A tyrosine set among leucines marks the binding site on the target, a TFIIEalpha/SarR/Rpc3 HTH domain-containing protein from a viral metagenome. The site is largely helical and nonpolar, but also includes histidines and acidic residues.

Target sequence: MPILAKHFFGINIADNHTIEQIVLDTLINNSCFNKNELAEQFNIKHPKLEQTLTHLASFGLIKCSKERCCIDENYLSSLSEKLKKMAG

Starting sequence of the 94-residue minibinder: SMEKVVGNLIRPFVITLSDIHKAFAKQPKTPDAERAKREAYAIALAAFERMLAVIDKLGKGEISRKEAERLVAGIIEEMGRELKKAISEYLARQ

The predicted pose of the binder on its target:
Amino acid sequence: MPILAKHFFGINIADNHTIEQIVLDTLINNSCFNKNELAEQFNIKHPKLEQTLTHLASFGLIKCSKERCCIDENYLSSLSEKLKKMAG
Amino acid sequence: SMEKVVGNLIRPFVITLSDIHKAFAKQPKTPDAERAKREAYAIALAAFERMLAVIDKLGKGEISRKEAERLVAGIIEEMGRELKKAISEYLARQ
């Protein structure tokens, strides 16, 4: 599944996909993370991290402040509602 | 915890959603592309509803963690085949 966009749409997903996995794994294990600490730990450029965080927030998975991001406690229902809208 | 178990179960699905979103963000804003995008998300929604049913049974103790992992993996695999078919058909029309 991770290669679907590259194979069919020509999107270069290597860097962004890896960052998404790091963010998701961190949220699954810790519920929250500090943006600067995560970027430093995994050597992630801040613009790339912010791009990834904005993308994940658009699905209702996370809520971010200036300094940290946390998993949305209601992420399953938020994701369900977003999917219903997108399927239209 | 149950929250960590559920997060690990759905992580591949979330990655797939991200992939769908990024893929269609690069497509032209045509009615055909919009229909293909809605179909892809409809496929994803159907899979997610099945995953929620599995997660509900797991939370009630009606199935084991190993059984839930097996069922969710199967749902994601089926979703992947459906997405590949729908996207291939869309691209063939372009």
């Amino acid at each position: 599944m991770p290669i679907l966009a590259k194979h069919f749409f020509g999107i270069n997903i290597a860097d962004n996909h890896t960052i998404e996995q790091i963010v998701l794994d961190t949220l699954i294990n810790n519920s929250c993370f500090n943006k600067n600490e995560l970027a430093e730990q995994f050597n992630i450029k801040h613009p790339k991290l912010e791009q990834t965080l904005t993308h994940l927030a658009s699905f209702g998975l996370i809520k971010c402040s200036k300094e940290r991001c946390c998993i949305d406690e209601n992420y399953l229902s938020s994701l369900s509602e977003k999917l219903k809208k997108m399927a239209g | 915890s149950m929250e960590k178990v559920v997060g690990n179960l759905i992580r591949p699905f979330v990655i797939t959603l991200s992939d769908i979103h990024k893929a269609f963000a690069k497509q032209p804003k045509t009615p055909d592309a919009e229909r293909a995008k809605r179909e892809a998300y409809a496929i994803a929604l159907a899979a997610f509803e099945r995953m929620l049913a599995v997660i509900d049974k797991l939370g009630k103790g009606e199935i084991s963690r190993k059984e839930a992992e097996r069922l969710v993996a199967g749902i994601i695999e089926e979703m992947g085949r459906e997405l590949k078919k729908a996207i291939s058909e869309y691209l063939a029309r372009q």

All structures are predicted, and the differences in binding are computed from them rather than measured. Helix 1 of the binder supplies most of the starting interface, helix 2 lies along target residues L76 to G88, and helix 3 meets target L4, F8 and F9. Each step alters the baseline, meaning the best design up to that point.

In step 1, the binder is altered by F to R at position 24, in helix 1, where the phenylalanine rests against target F9. Its predicted grip is thereby loosened. The arginine finds no lasting partner on the target, so the likely cost is trading an aromatic contact for an unused charge. The starting design remains the baseline.

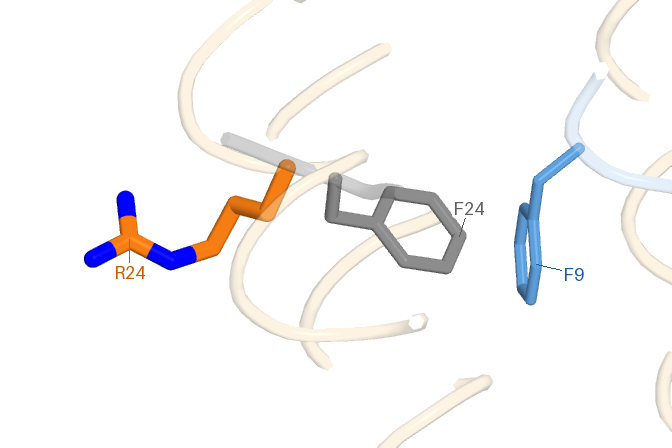
F to R at binder position 24 beside target F9, with the old side chain in gray, the new one in orange and the target residue in blue. Each close-up shows one of several predicted models, with close polar atoms joined by dashes; the text goes by what most predictions agree on, which may be fewer bonds.

Step 2 changes Y to E at position 90, in helix 3, whose tyrosine also touches target F9. This variant may well bind less tightly than the baseline, according to the prediction, and is set aside. The binder shifts, its E90 and L91 meet target M1, and its L91 leaves target F8. A carboxylate probably sits poorly beside the target's phenylalanines.

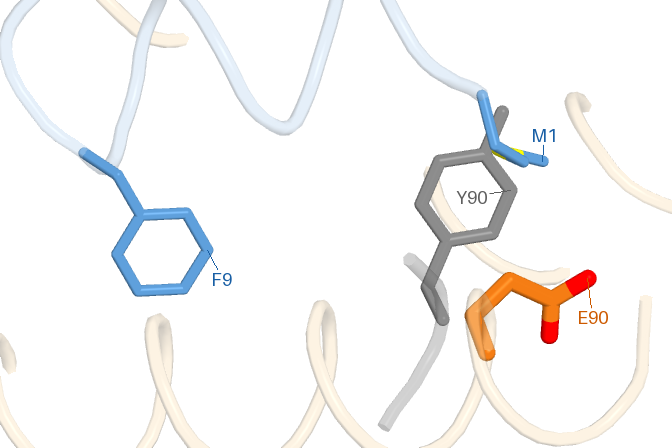
Y to E at binder position 90, with target M1 and F9.

Step 3 pairs A to F at position 23 with Y to F at position 41. The helix 1 alanine contacts target A5 and F9, and the helix 2 tyrosine contacts target M86 and A87. With both changes, predicted binding holds steady, and the baseline stands. Binder F23 touches only target F9, while F41 keeps the tyrosine's partners. The hydroxyl may be dispensable, although the two changes could offset each other.

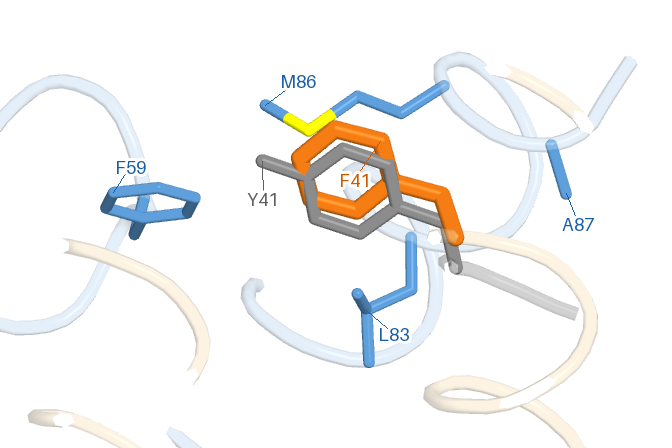
Y to F at binder position 41, with target F59, L83, M86 and A87.

Step 4 returns to the tyrosine beside target F9, changing Y to V at position 90. The computed effect on binding is neutral, and the change is not kept. Valine makes no consistent target contact, and binder I87 parts from target L4. The ring thus seems to add little, which suggests that the glutamate itself caused the setback in step 2.

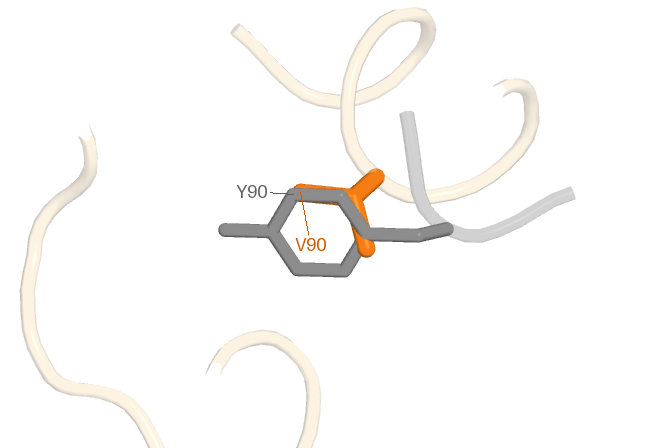
Y to V at binder position 90, with the old binder superimposed on the new pose.

In step 5, helix 1 is altered by K to R at position 4 and V to F at position 6. The lysine lies against target I28 and N29, and the valine against target L76. The modelled grip is loosened, and the pair is dropped. Both new residues keep those partners, and binder E3 adds a backbone hydrogen bond to target Y75, so the contacts do not explain the loss.

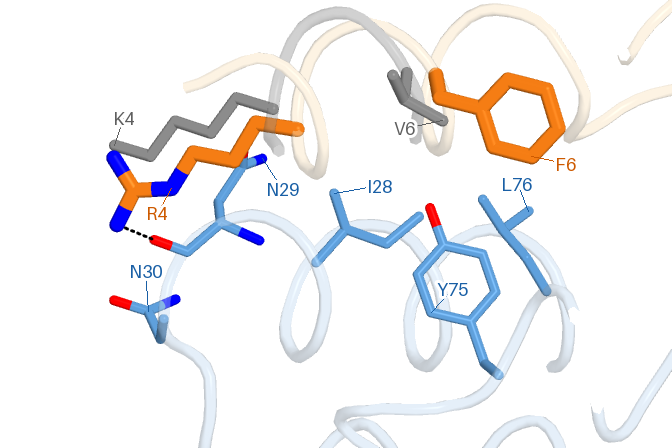
K to R at binder position 4 and V to F at position 6, with target I28, N29, N30, Y75 and L76.

Step 6 changes R to K at position 11, in helix 1, where the arginine touches target L24 and I28 and forms a salt bridge with target D25. Taken alone, this variant may well bind more tightly than the baseline, by the prediction. Lysine gives up I28 but retains L24 and the salt bridge, and binder K22 gains contact with target N16. The shorter side chain may deliver the same charge with a better fit. K11 is carried forward.

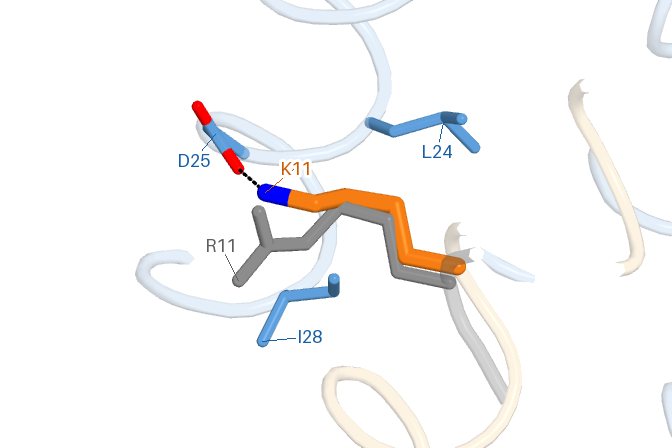
R to K at binder position 11, with target L24, D25 and I28.

Step 7 changes G to S at position 7, a point on helix 1 that only grazes target I28 and Y75. With serine, predicted binding weakens, so glycine stays. The serine contacts I28 and hydrogen bonds to Y75, but binder L17 loses target L79. Even a small side chain here may nudge the helix enough to disturb packing farther along.

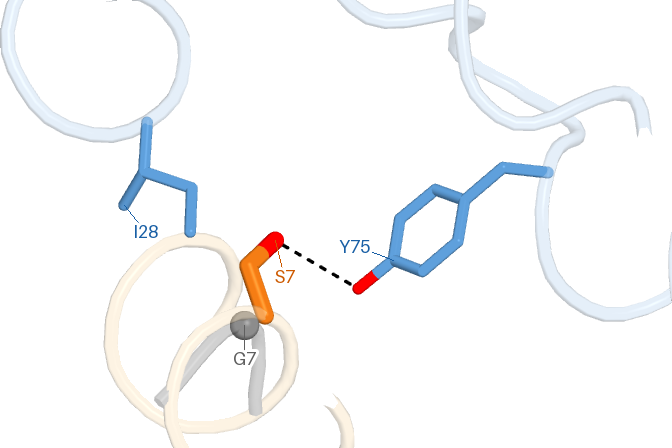
G to S at binder position 7, with target I28 and Y75.

Step 8 changes V to T at position 6, next to target L76. The expected effect on binding is neutral, and valine is retained. Threonine touches target Y75 as well as L76. Its branched shape resembles that of valine, which probably lets it serve equally well despite the hydroxyl.

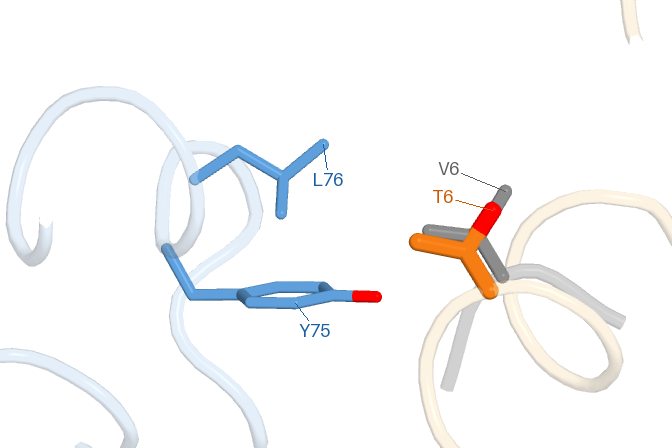
V to T at binder position 6, with target Y75 and L76.

In step 9, the binder is altered by F to T at position 48, where the helix 2 ring lies across target L76, L79, S80 and L83. Its predicted grip is greatly loosened, and the change is rejected. The binder can no longer be placed reliably, so no new contacts can be described. A small polar residue presumably leaves this leucine-rich surface poorly covered.

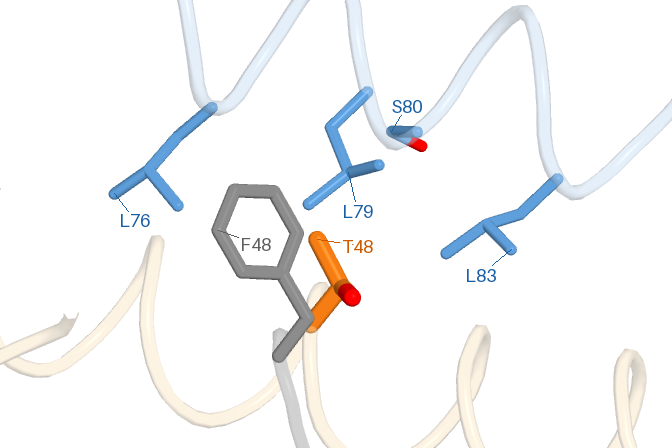
F to T at binder position 48, with target L76, L79, S80 and L83.

Step 10 replaces the same ring, over the same target residues, by changing F to W at position 48. On the computed evidence, this variant may well bind more tightly than the baseline. Tryptophan keeps every partner of the phenylalanine and adds a hydrogen bond to target S80, although binder V6 leaves target L76 and binder S18 leaves target H55. The indole plausibly suits a serine among leucines, offering both a broad nonpolar face and an NH donor. W48 joins K11 in the baseline.

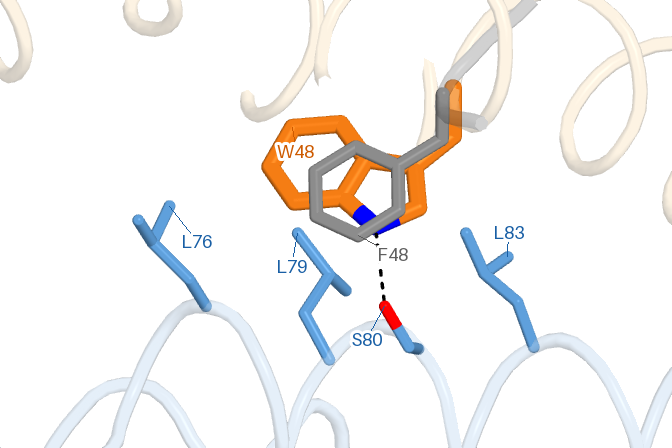
F to W at binder position 48, with target L76, L79, S80 and L83.

Step 11 combines A to F at position 23 with S to E at position 88. In this baseline the alanine touches target F8, while the helix 3 serine has no regular partner. With these changes, modelled binding holds steady, and neither is adopted. Binder F23 meets target F9, and E88 remains unengaged. As in step 3, a ring at position 23 brings no evident gain, though neither step isolates it.

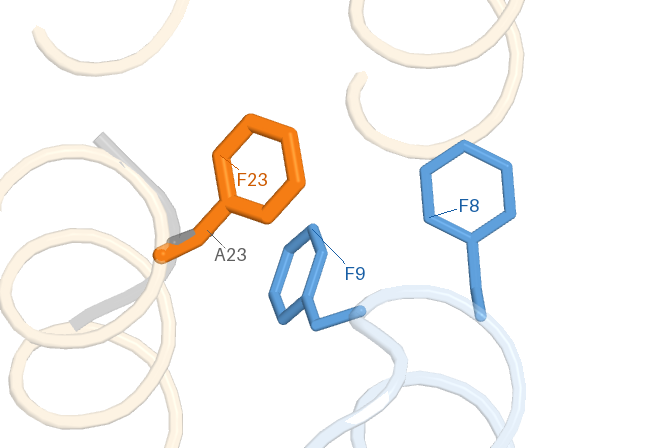
A to F at binder position 23, with target F8 and F9.

Step 12 changes I to F at position 10, where helix 1 presses against target Y75. The predicted effect on binding is strongly negative, and isoleucine stays. The phenylalanine still touches Y75, while binder D19 loses target H17 and other binder residues gain contact with target F8 and F9. These differences hardly account for so large a drop, but a rigid ring may fit badly where a branched aliphatic chain sits comfortably.

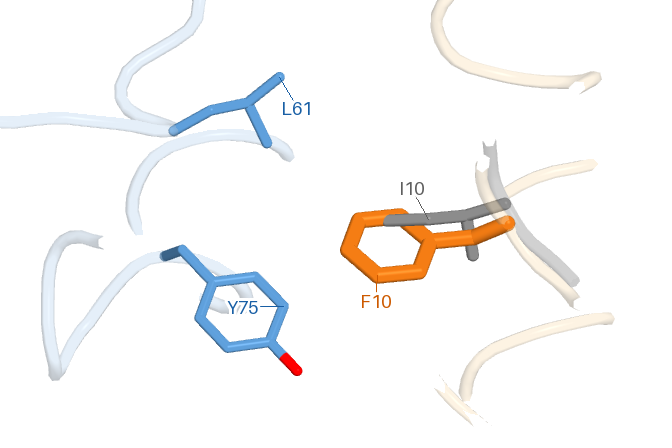
I to F at binder position 10, with target L61 and Y75.

In step 13, the binder is altered by I to L at position 15, a helix 1 residue now touching target H17 and Q21. Its computed grip is kept as it was, and so is the baseline. Leucine contacts target H17 and L24, with a backbone hydrogen bond to H17, and binder S18 regains target H55. Either isomer appears to provide enough nonpolar surface.

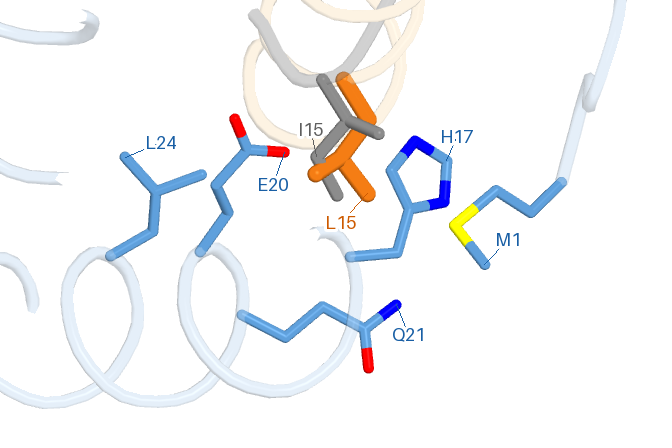
I to L at binder position 15, with target M1, H17, E20, Q21 and L24.

Step 14 joins K to L at position 4 with W to T at position 48. The lysine touches target I28, and the tryptophan spans target L76, L79, S80 and L83. This variant may well bind less tightly than the baseline, as modelled, and is discarded. Binder T48 retains only L76 and S80, without the hydrogen bond, and binder F13 and L17 both lose target L83. The new leucine meets target I71 and Y75. Step 9 makes the missing ring a likely cause, but the two changes are not separated here.

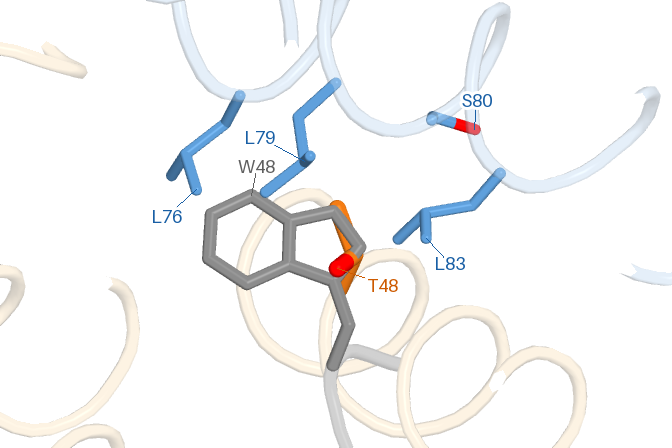
W to T at binder position 48, with target L76, L79, S80 and L83.

Step 15 changes only W to V at position 48, again replacing the indole that covers the target leucines and bonds to target S80. With valine, predicted binding weakens sharply, and tryptophan is kept. Valine reaches target L79, S80 and L83 but loses L76 and the hydrogen bond, while binder E3 comes close to the like charge of target E73. Nonpolar character alone seems insufficient without the breadth of a ring.

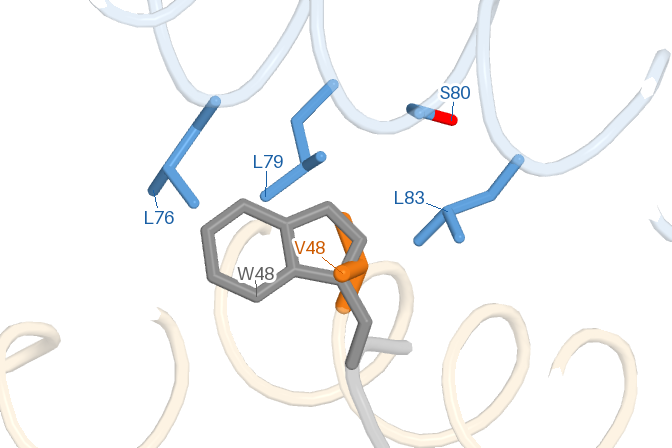
W to V at binder position 48, with target L76, L79, S80 and L83.

Step 16 changes V to I at position 14, where helix 1 sits against target L24 and L61. The modelled effect on binding is neutral, leaving the baseline in place. Isoleucine keeps both leucines as partners, while binder S18 gains target H55 and binder D19 trades target H17 for the backbone of target I3. There appears to be room for an extra carbon, but no net benefit.

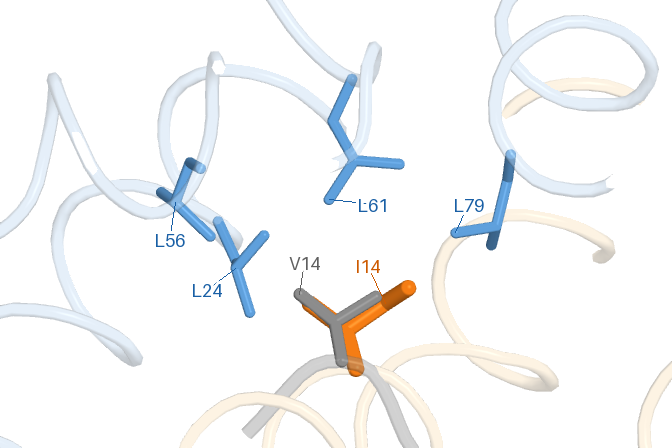
V to I at binder position 14, with target L24, L56, L61 and L79.

In step 17, the binder is altered by S to I at position 18 and I to N at position 76. The helix 1 serine hydrogen bonds to target E20, and the helix 3 isoleucine has no stable target contact. The predicted grip is thereby tightened. Binder I18 now rests against E20, N76 only brushes target M1, and binder K22 gains a salt bridge to target D15, although binder D19 also nears that negative charge. Added nonpolar bulk at position 18 is a plausible contributor, but neither change is tested alone. Both enter the baseline.

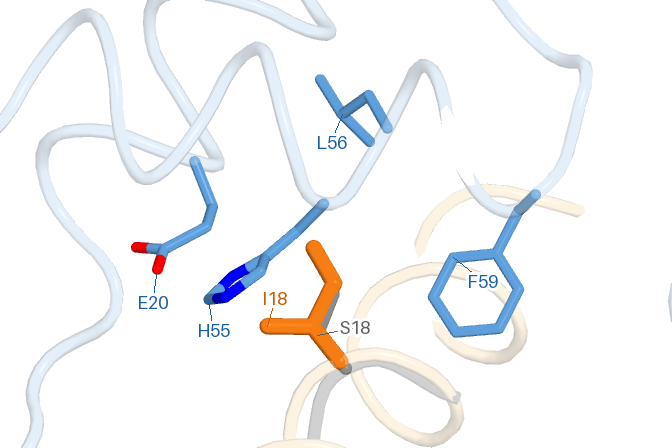
S to I at binder position 18, with target E20, H55, L56 and F59.

Step 18 combines F to L at position 13 with I to V at position 15, both in helix 1. The phenylalanine contacts target L83, and the isoleucine target H17, Q21 and L24. With this pair, computed binding weakens, and the baseline is retained. Binder L13 merely skims target L79, V15 keeps only H17, and binder L17 loses target L79. The smaller side chains probably leave the interface underfilled, though the share of each is unknown.

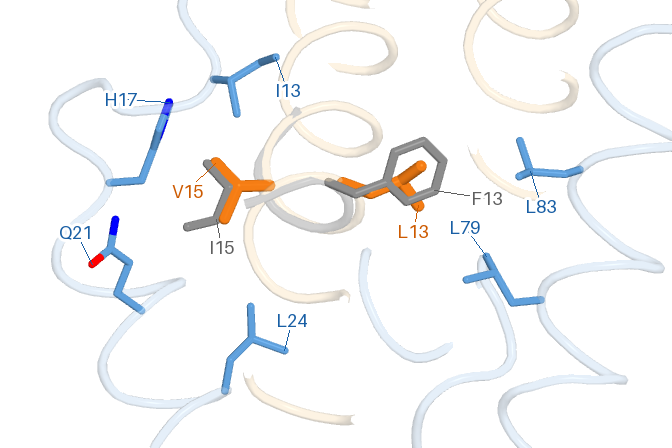
I to V at binder position 15 and F to L at position 13, with target I13, H17, Q21, L24, L79 and L83.

Step 19 changes K to R at position 4, where the lysine lies along target I28 and N29. With arginine, expected binding holds steady, and lysine remains. Arginine keeps I28 and hydrogen bonds to the backbone of N29, while binder A23 and F24 lose target F9. Either long basic residue seems acceptable, hinting that the phenylalanine at position 6 was the liability in step 5, albeit on a different baseline.

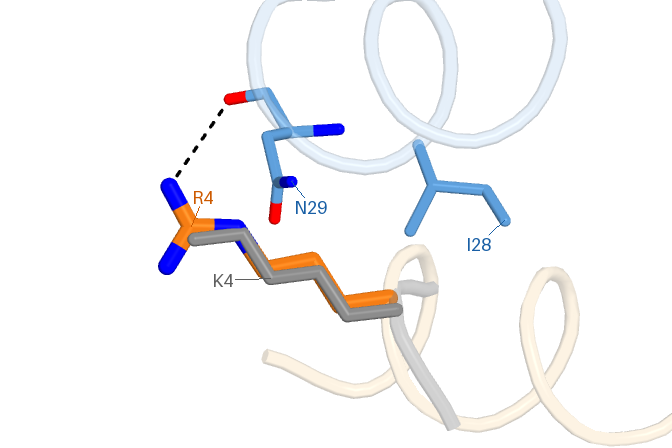
K to R at binder position 4, with target I28 and N29.

The best design of the series is that of step 17, which differs from the start in carrying K11, I18, W48 and N76. It is predicted to bind far better than the starting design, and its interface is modelled with confidence.

Final sequence: SMEKVVGNLIKPFVITLIDIHKAFAKQPKTPDAERAKREAYAIALAAWERMLAVIDKLGKGEISRKEAERLVAGINEEMGRELKKAISEYLARQ

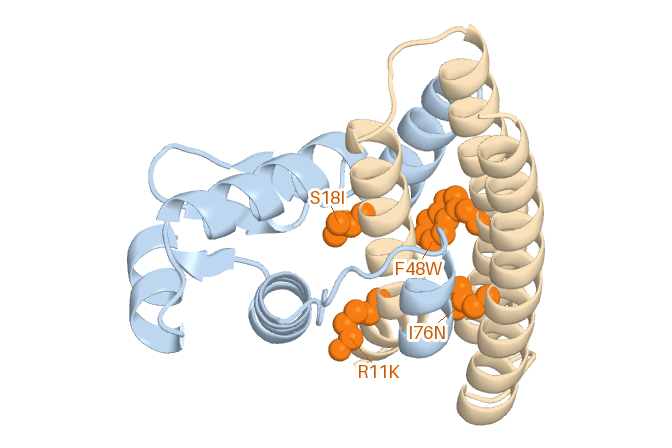
The whole final complex, with the target in pale blue, the binder in pale orange and the side chains that differ from the start as orange spheres.

Against this target, the predictions favor a large aromatic residue at binder position 48, preferably tryptophan, covering target L76, L79 and L83 and hydrogen bonding to target S80. They also favor a closely fitted nonpolar face on helix 1, with isoleucine at position 10 against target Y75, valine or isoleucine at 14 against target L24 and L61, and isoleucine or leucine at 15 beside target H17. Phenylalanine at 13 and isoleucine at 18 belong to this face too, although their support comes only from paired changes. Binder L17 and L45 also meet target L83, but are never varied.

For the acidic part of the site, the preferred design offers lysines, at position 11 for target D25, where lysine outranks arginine, and at the unvaried position 22 for target D15 and E20. Binder positions 4, 6 and 90 tolerate arginine, threonine and valine respectively. The predictions disfavor small side chains at 48 and phenylalanine at 10 most strongly, and also weigh against serine in place of glycine at 7 and against charged replacements for the aromatic residues at 24 and 90, near target F9.